# Recognition of a PucR helix-turn-helix protein by a minibinder

The target is a protein from a Chloroflexota bacterium that contains a PucR C-terminal helix-turn-helix domain, and the sequence used here may cover only part of it. Its binding site is a largely helical surface where aromatic and aliphatic side chains lie among polar and charged ones.

Target sequence: MSDTRYLAIAFSSRIANGNLRTAVTAAAPPDAKVVRTRSDVVAAVFEVEEDVDARSEGERLRRRVSKDADDDELSVAVSGPKRGATGAHLALLQAEQAVSLARTNGGKAKTTHFEDLGSYRFVLGQPESDIEAFAERVLGPLADDDRYADLVRTLEAYLKLHGSVNGVARELYLHRNTVRQRLRRIGQLTGAKLSSSDDRLALQLALLGRQALERIAS

The binder, a helical miniprotein of 65 residues, starts as: DILKKELKKYGLSDDYEKYEKGFKKFAKSLNVTYDDMIKAFSTGNSFFKRSFLNLAEQFKDEIKN

Modelled complex:
């Protein structure tokens, strides 16, 4: 039971709406669990051997489903193999999030692996409501209020440039004093201490999570 | 060593050097120091702990065989 390996493959199409689940069910192994996870996403989870080539399986199914569903821009993502029922659940979540991210970011007509997502892998693989709650707790008003967009850009530059006030000033075409004022305001709104490495890491992850959620929703 | 302690807590202490290599590469991609990232996992809330486990599992697969 705990040694069973599962692969998850998620398919996204915005034009094959009525046919997608049927095409996926026909292409997947007969024992696969097939579920619609979003209006434009169907995922299949099935048992595999540990040495399966996940990308090859994803691409094979992508071509088959693309033809059957008449969508030559079908996006596919894979996760796994992973162990046991907990692993199957995680693989499903990862694949579904990966296809949702990739379909708006160069993943059309391709098979993406969750491993291809770079830094997003740190915040994804968790329920999106938990990612959102974390980002809101850390960023406070910065998370959802467009009035603070300049502060968010300043914070992003500050973290990217490893805390260089001079670097941020150059990148944003601002005087150093303006950058310092914005950083002070960011601290007031978030409660974070930018001198604290723990707080900077939390801010970085919250911004990354917010960015991931925006891309998934778009 | 914080990484060893966390890996041992979850039964992942084999191949420590390969996990260390994976986490160091990931910290670089996030523009944070490795020590800060690992410290956050050990003292962090459930979000950080889930993130750690997901990444450790992924690096385990990359290490494989």
């Amino acid at each position: 039971m705990s040694d069973t390996r599962y692969l998850a493959i998620a398919f996204s199409s915005r034009i094959a709406n009525g046919n997608l689940r049927t095409a996926v069910t026909a292409a997947a192994p007969p024992d696969a669990k097939v579920v619609r996870t979003r209006s434009d996403v169907v995922a299949a989870v099935f048992e595999v051997e540990e040495d399966v080539d996940a990308r090859s399986e994803g691409e094979r199914l992508r071509r088959r489903v693309s033809k059957d569903a008449d969508d030559d821009e079908l996006s596919v993502a894979v996760s796994g193999p992973k162990r046991g029922a907990t692993g199957a659940h995680l693989a499903l979540l990862q694949a579904e999030q990966a296809v949702s991210l990739a379909r708006t970011n160069g993943g059309k007509a391709k098979t993406t692996h969750f491993e291809d997502l770079g830094s997003y892998r740190f915040v994804l693989g968790q329920p999106e409501s938990d990612i959102e709650a974390f980002a809101e707790r850390v960023l406070g008003p910065l998370a959802d209020d467009d009035r603070y967009a300049d502060l968010v850009r300043t914070l992003e530059a500050y973290l990217k440039l490893h805390g260089s006030v001079n670097g941020v000033a150059r990148e944003l075409y601002l005087h150093r004093n303006t950058v310092r004022q914005r950083l002070r305001r960011i601290g007031q709104l978030t409660g974070a201490k930018l001198s604290s490495s723990d707080d900077r890491l939390a801010l970085q992850l919250a911004l990354l999570g917010r960015q991931a959620l925006e891309r998934i929703a778009s | 060593d914080i990484l060893k302690k966390e890996l041992k807590k979850y039964g992942l202490s084999d191949d420590y050097e390969k996990y260390e290599k994976g986490f160091k590469k990931f910290a670089k991609s996030l523009n944070v120091t490795y020590d800060d990232m690992i410290k956050a996992f050990s003292t962090g809330n459930s979000f950080f702990k889930r993130s750690f486990l997901n990444l450790a599992e992924q690096f385990k697969d990359e290490i494989k065989n």

All structures and changes in binding described here come from computation, not from measurement. Each design mutates the parent sequence, meaning the best one found up to that point.

## Nonpolar contacts at target Phe122 and Leu201

In the first design, L55F renders the binder less sticky toward the target, according to the prediction. Leu55, on binder helix 4, rests against the target's Arg121 and Phe122, whereas the phenylalanine variant cannot be placed reliably on the target. Both side chains are hydrophobic, so the difficulty probably lies in fitting a larger, rigid ring where a branched chain sat. Leucine stays.

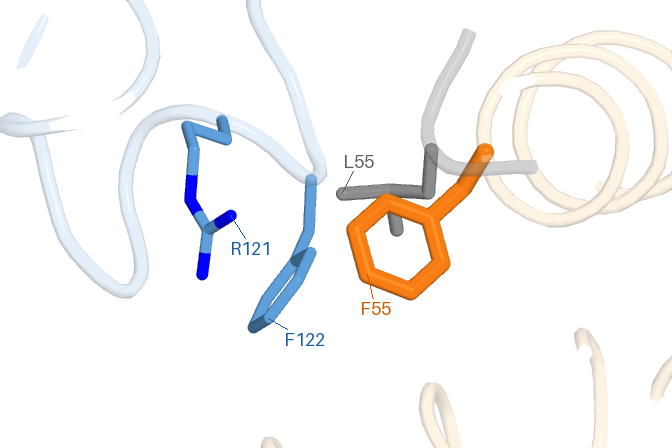
L55F beside target Arg121 and Phe122, with the old side chain in gray, the new one in orange and the target's residues in blue. Dashes in these pictures mark polar contacts in a single prediction; some don't hold up in repeat predictions, and the text doesn't count them.

With V32W present, the binder's hold is expected to loosen greatly. Val32 lies in the binder loop leading into helix 3 and touches the target's Leu201. Tryptophan leaves the bound arrangement uncertain, which suggests that this contact has room for a small hydrophobic group but not for an indole. The mutation is dropped.

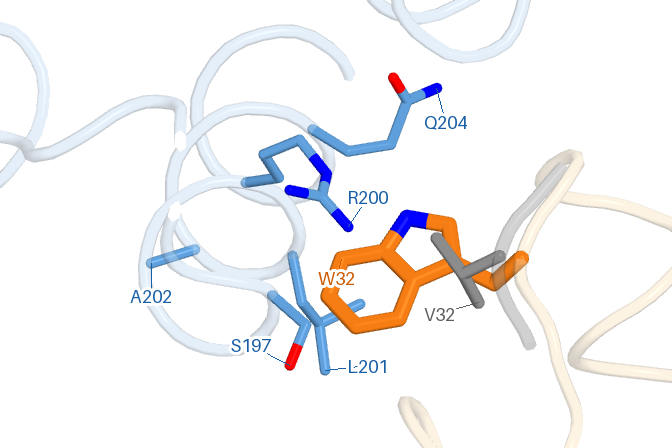
V32W laid onto the parent's pose, near target Ser197, Arg200, Leu201, Ala202 and Gln204.

## The polar end of helix 4

When Q58E is introduced, predicted binding improves. The binder's Gln58 forms a hydrogen bond with target Arg121. Glutamate, almost the same shape but negatively charged, takes different partners on the target: it forms a salt bridge with Lys82, accepts a hydrogen bond from Gln94 and lies against Phe114. These gains appear to outweigh the loss of a salt bridge elsewhere, between binder Arg50 and target Asp130. Q58E becomes part of the parent sequence.

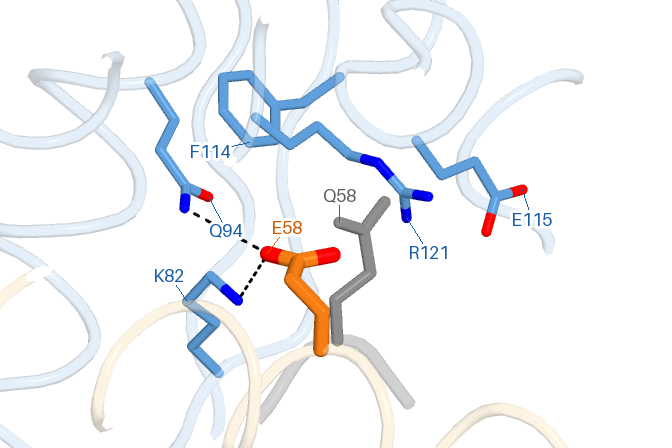
Q58E among target Lys82, Gln94, Phe114, Glu115 and Arg121.

The computed effect of K60Y is strongly negative. Lys60, also on binder helix 4, is near the like-charged target Arg83 in the starting complex, but has no persistent partner in the current parent. The tyrosine variant yields no dependable model of the complex, a result the contacts do not explain. Lysine is retained.

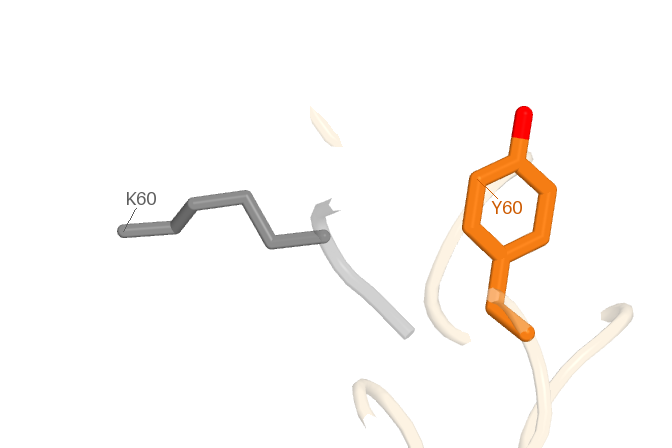
K60Y laid onto the parent's pose, with no target residue close enough to be drawn.

## The hydrophobic face and its margins

Together, K39L and F48K are predicted to make the binder far less sticky. In the parent, Lys39 of helix 3 pairs with target Asp198, while Phe48 of helix 4 nestles among target Phe122, Phe134, Ala202 and Leu205. The double mutant has no well-defined binding mode. It removes the charge from a salt bridge and puts a charge into nonpolar surroundings, and either could account for the loss. Neither mutation is kept.

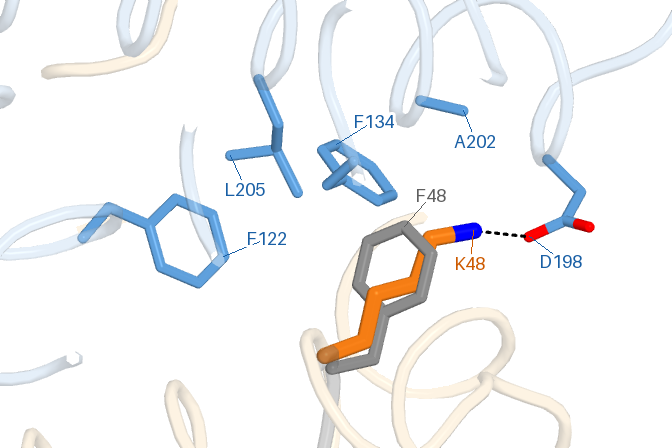
F48K with target Phe122, Phe134, Asp198, Ala202 and Leu205.

Once S29Y is in place, the modelled hold loosens sharply. Ser29, on binder helix 2, hydrogen-bonds to target Ser119 in the starting complex and only grazes it in the parent. With tyrosine, the binder's position becomes uncertain, perhaps because a large ring is hard to accommodate so close to the target. The parent stands.

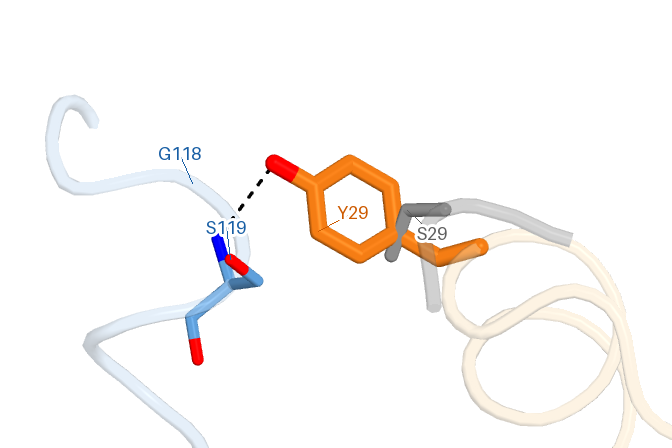
S29Y next to target Gly118 and Ser119.

Introducing Y16E leaves predicted binding essentially unchanged. Neither tyrosine nor glutamate at this position of binder helix 2 keeps any contact with the target, which may be why so large a chemical change matters so little. It is not carried forward.

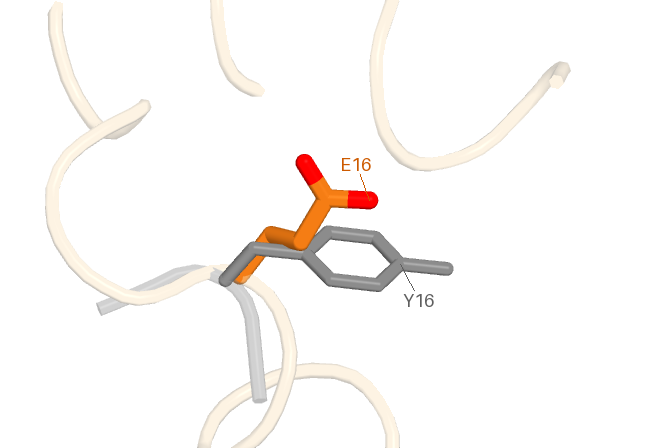
Y16E, with no target residue near enough to be shown.

The combined effect of T33S and S42K is computed to be neutral. The binder's Thr33, in a loop, and Ser42, on helix 3, have no lasting contact with the target, and nor do their replacements. Elsewhere, binder Phe26 loses touch with target Arg121, and binder Leu30 with target Leu205, at no evident net cost. The parent sequence remains as it is.

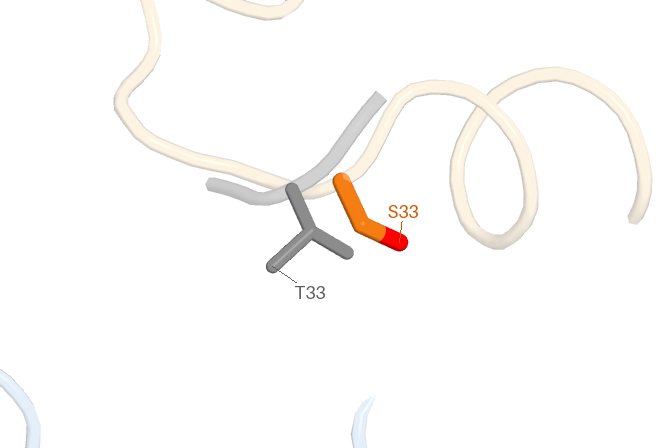
T33S, with no target residue within drawing range.

In the next design, S29A and F47M render the binder much less sticky in the prediction. While Ser29 only brushes the target, binder Phe47 on helix 4 lies against target Val123, Gln126, Ile131 and Phe134, and makes a backbone hydrogen bond to Gln126. No trustworthy complex emerges for the variant. Flexible methionine may be a poor substitute for that broad ring, although a contribution from S29A cannot be excluded. Both are set aside.

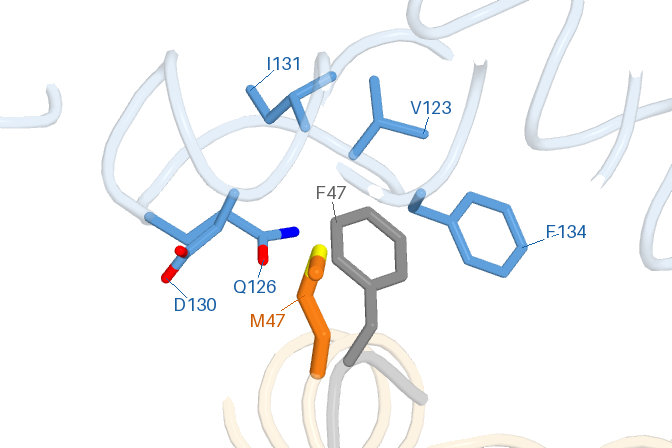
F47M among target Val123, Gln126, Asp130, Ile131 and Phe134.

## The surroundings of target Leu201 and Phe122

With V32W tried again, now in the parent carrying Glu58, the predicted hold loosens severely. Binder Val32 still leans on target Leu201, and tryptophan again leaves the docking unresolved. The same result in two backgrounds strengthens the inference that space here is limited, and valine stays.

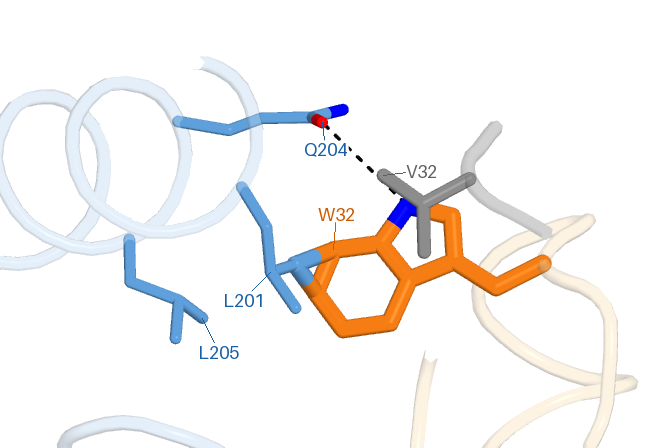
V32W beside target Leu201, Gln204 and Leu205.

When K39R and L55E enter the parent sequence, computed binding is greatly weakened. The parent's Lys39 pairs with target Asp198 and its Leu55 covers target Arg121 and Phe122, but the variant's contacts cannot be established. Arginine preserves the positive charge, so suspicion falls on glutamate, which would be costly to bury against Phe122 even with Arg121 nearby. That reading fits the earlier preference for leucine over phenylalanine, but this design does not separate the two mutations. Neither is adopted.

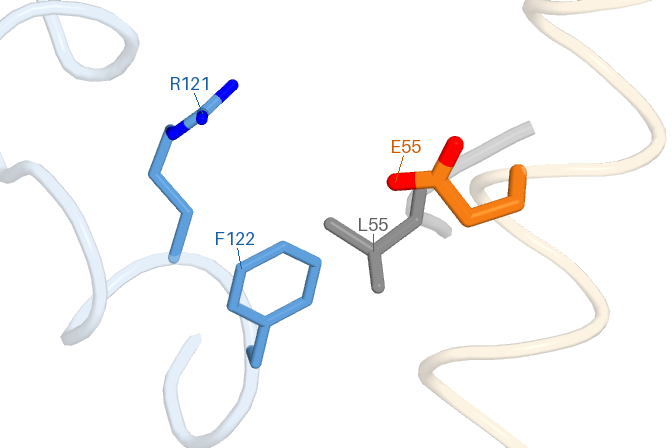
L55E next to target Arg121 and Phe122.

The predicted effect of S51Y is strongly negative. Ser51, on binder helix 4, sits against target Phe122 and hydrogen-bonds both to that residue's backbone and to target Gln126. The tyrosine variant finds no convincing fit. Tyrosine also has a hydroxyl, but carries it much farther from the helix, so it probably cannot make the same bonds and may push the surfaces apart. Serine is kept.

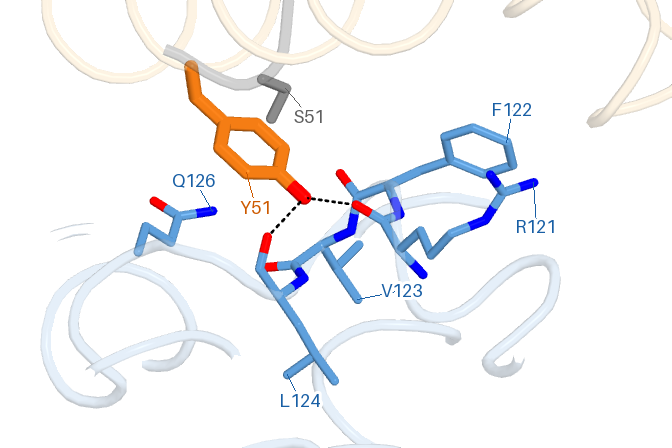
S51Y with target Arg121, Phe122, Val123, Leu124 and Gln126.

## Both ends of helix 4 and the adjoining loop

N45W and E58W together make the modelled binder far less sticky. In the parent, the loop residue Asn45 just reaches target Phe134 and Arg137, and Glu58 engages target Lys82, Gln94 and Phe114. With two tryptophans the bound geometry is unclear. An indole cannot replace the salt bridge to Lys82, and added bulk at either position may also interfere. The pair is discarded.

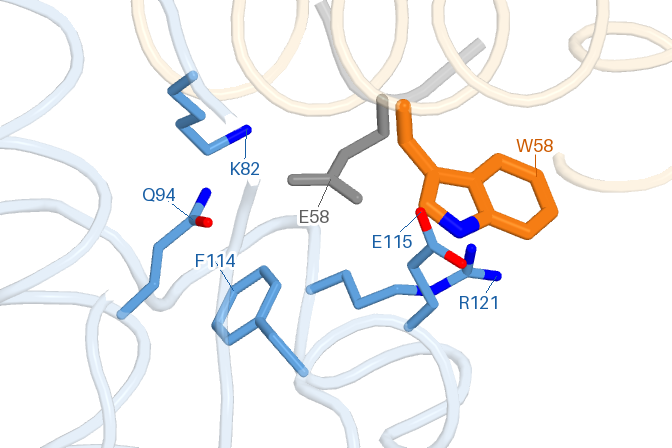
E58W among target Lys82, Gln94, Phe114, Glu115 and Arg121.

Provided N45D and F48Y are both present, the binder's hold is expected to tighten greatly. Where binder Asn45 made only glancing contact, Asp45 forms a salt bridge with target Arg137. Binder Tyr48 keeps the contacts that phenylalanine had with target Phe122, Phe134 and Leu205, though not with Ala202. A new charge pair beside a preserved aromatic contact is a plausible explanation, but the share due to each mutation is unknown. Both join the parent sequence.

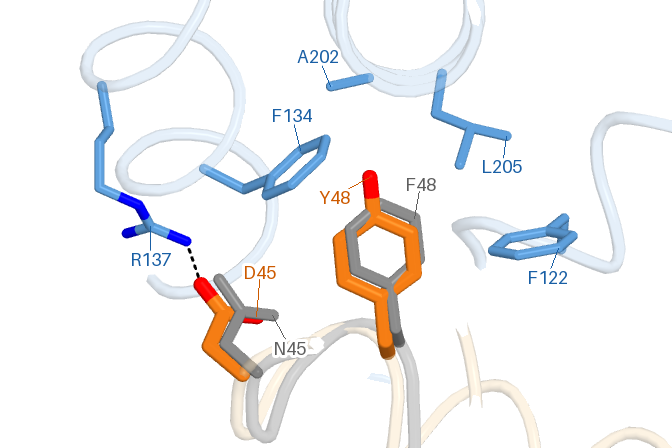
F48Y and N45D with target Phe122, Phe134, Arg137, Ala202 and Leu205.

## Helix 3 opposite target Leu201

When A40L is added to this parent, predicted binding improves. The binder's Ala40 scarcely reaches target Leu201, whereas the longer leucine settles against it, presumably burying more nonpolar surface. Binder Leu30 gives up its contact with target Phe122, and binder Tyr48 its contact with target Leu205. Binder Lys64 also no longer lies near the like-charged target Arg5, which may help. A40L is kept.

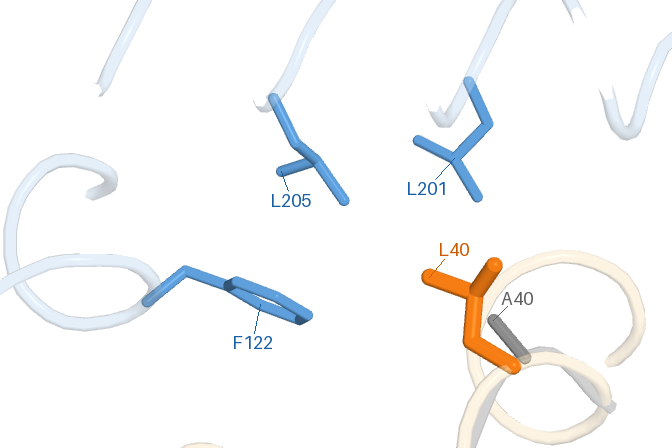
A40L beside target Phe122, Leu201 and Leu205.

## The interface as a whole

The best design carries A40L, N45D, F48Y and Q58E. It is predicted to bind far better than the starting sequence, and its interface is modelled with confidence.

Final sequence: DILKKELKKYGLSDDYEKYEKGFKKFAKSLNVTYDDMIKLFSTGDSFYKRSFLNLAEEFKDEIKN

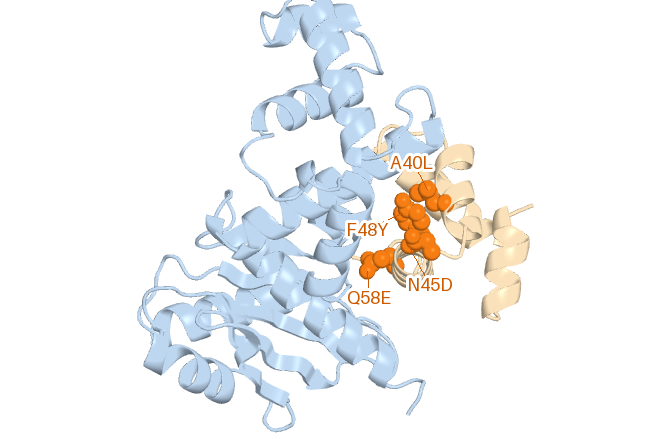
The whole final complex, with the target in pale blue, the binder in pale orange and the side chains that differ from the start as orange spheres.

The predictions favor a binder that surrounds the target's Phe122 with hydrophobic and aromatic side chains, here Phe26, Met37, Phe41, Tyr48 and Leu55. Aromatic rings at binder positions 47 and 48 suit the surface around target Phe134, and valine at 32 with leucine at 40 suits target Leu201. Within this face, binder position 51 is best served by a small hydrogen-bonding residue such as serine.

Around that core, the predictions favor complementary charges: acidic residues at binder positions 45 and 58 for target Arg137 and Lys82, and lysine at 39 for target Asp198. They disfavor large aromatic residues at binder positions 29, 32, 51 and 55, as well as tyrosine at 60 for reasons that remain unclear. Charges at 48 or 55, methionine at 47 and tryptophan at 45 or 58 also seem best avoided, though each is seen only alongside a second mutation.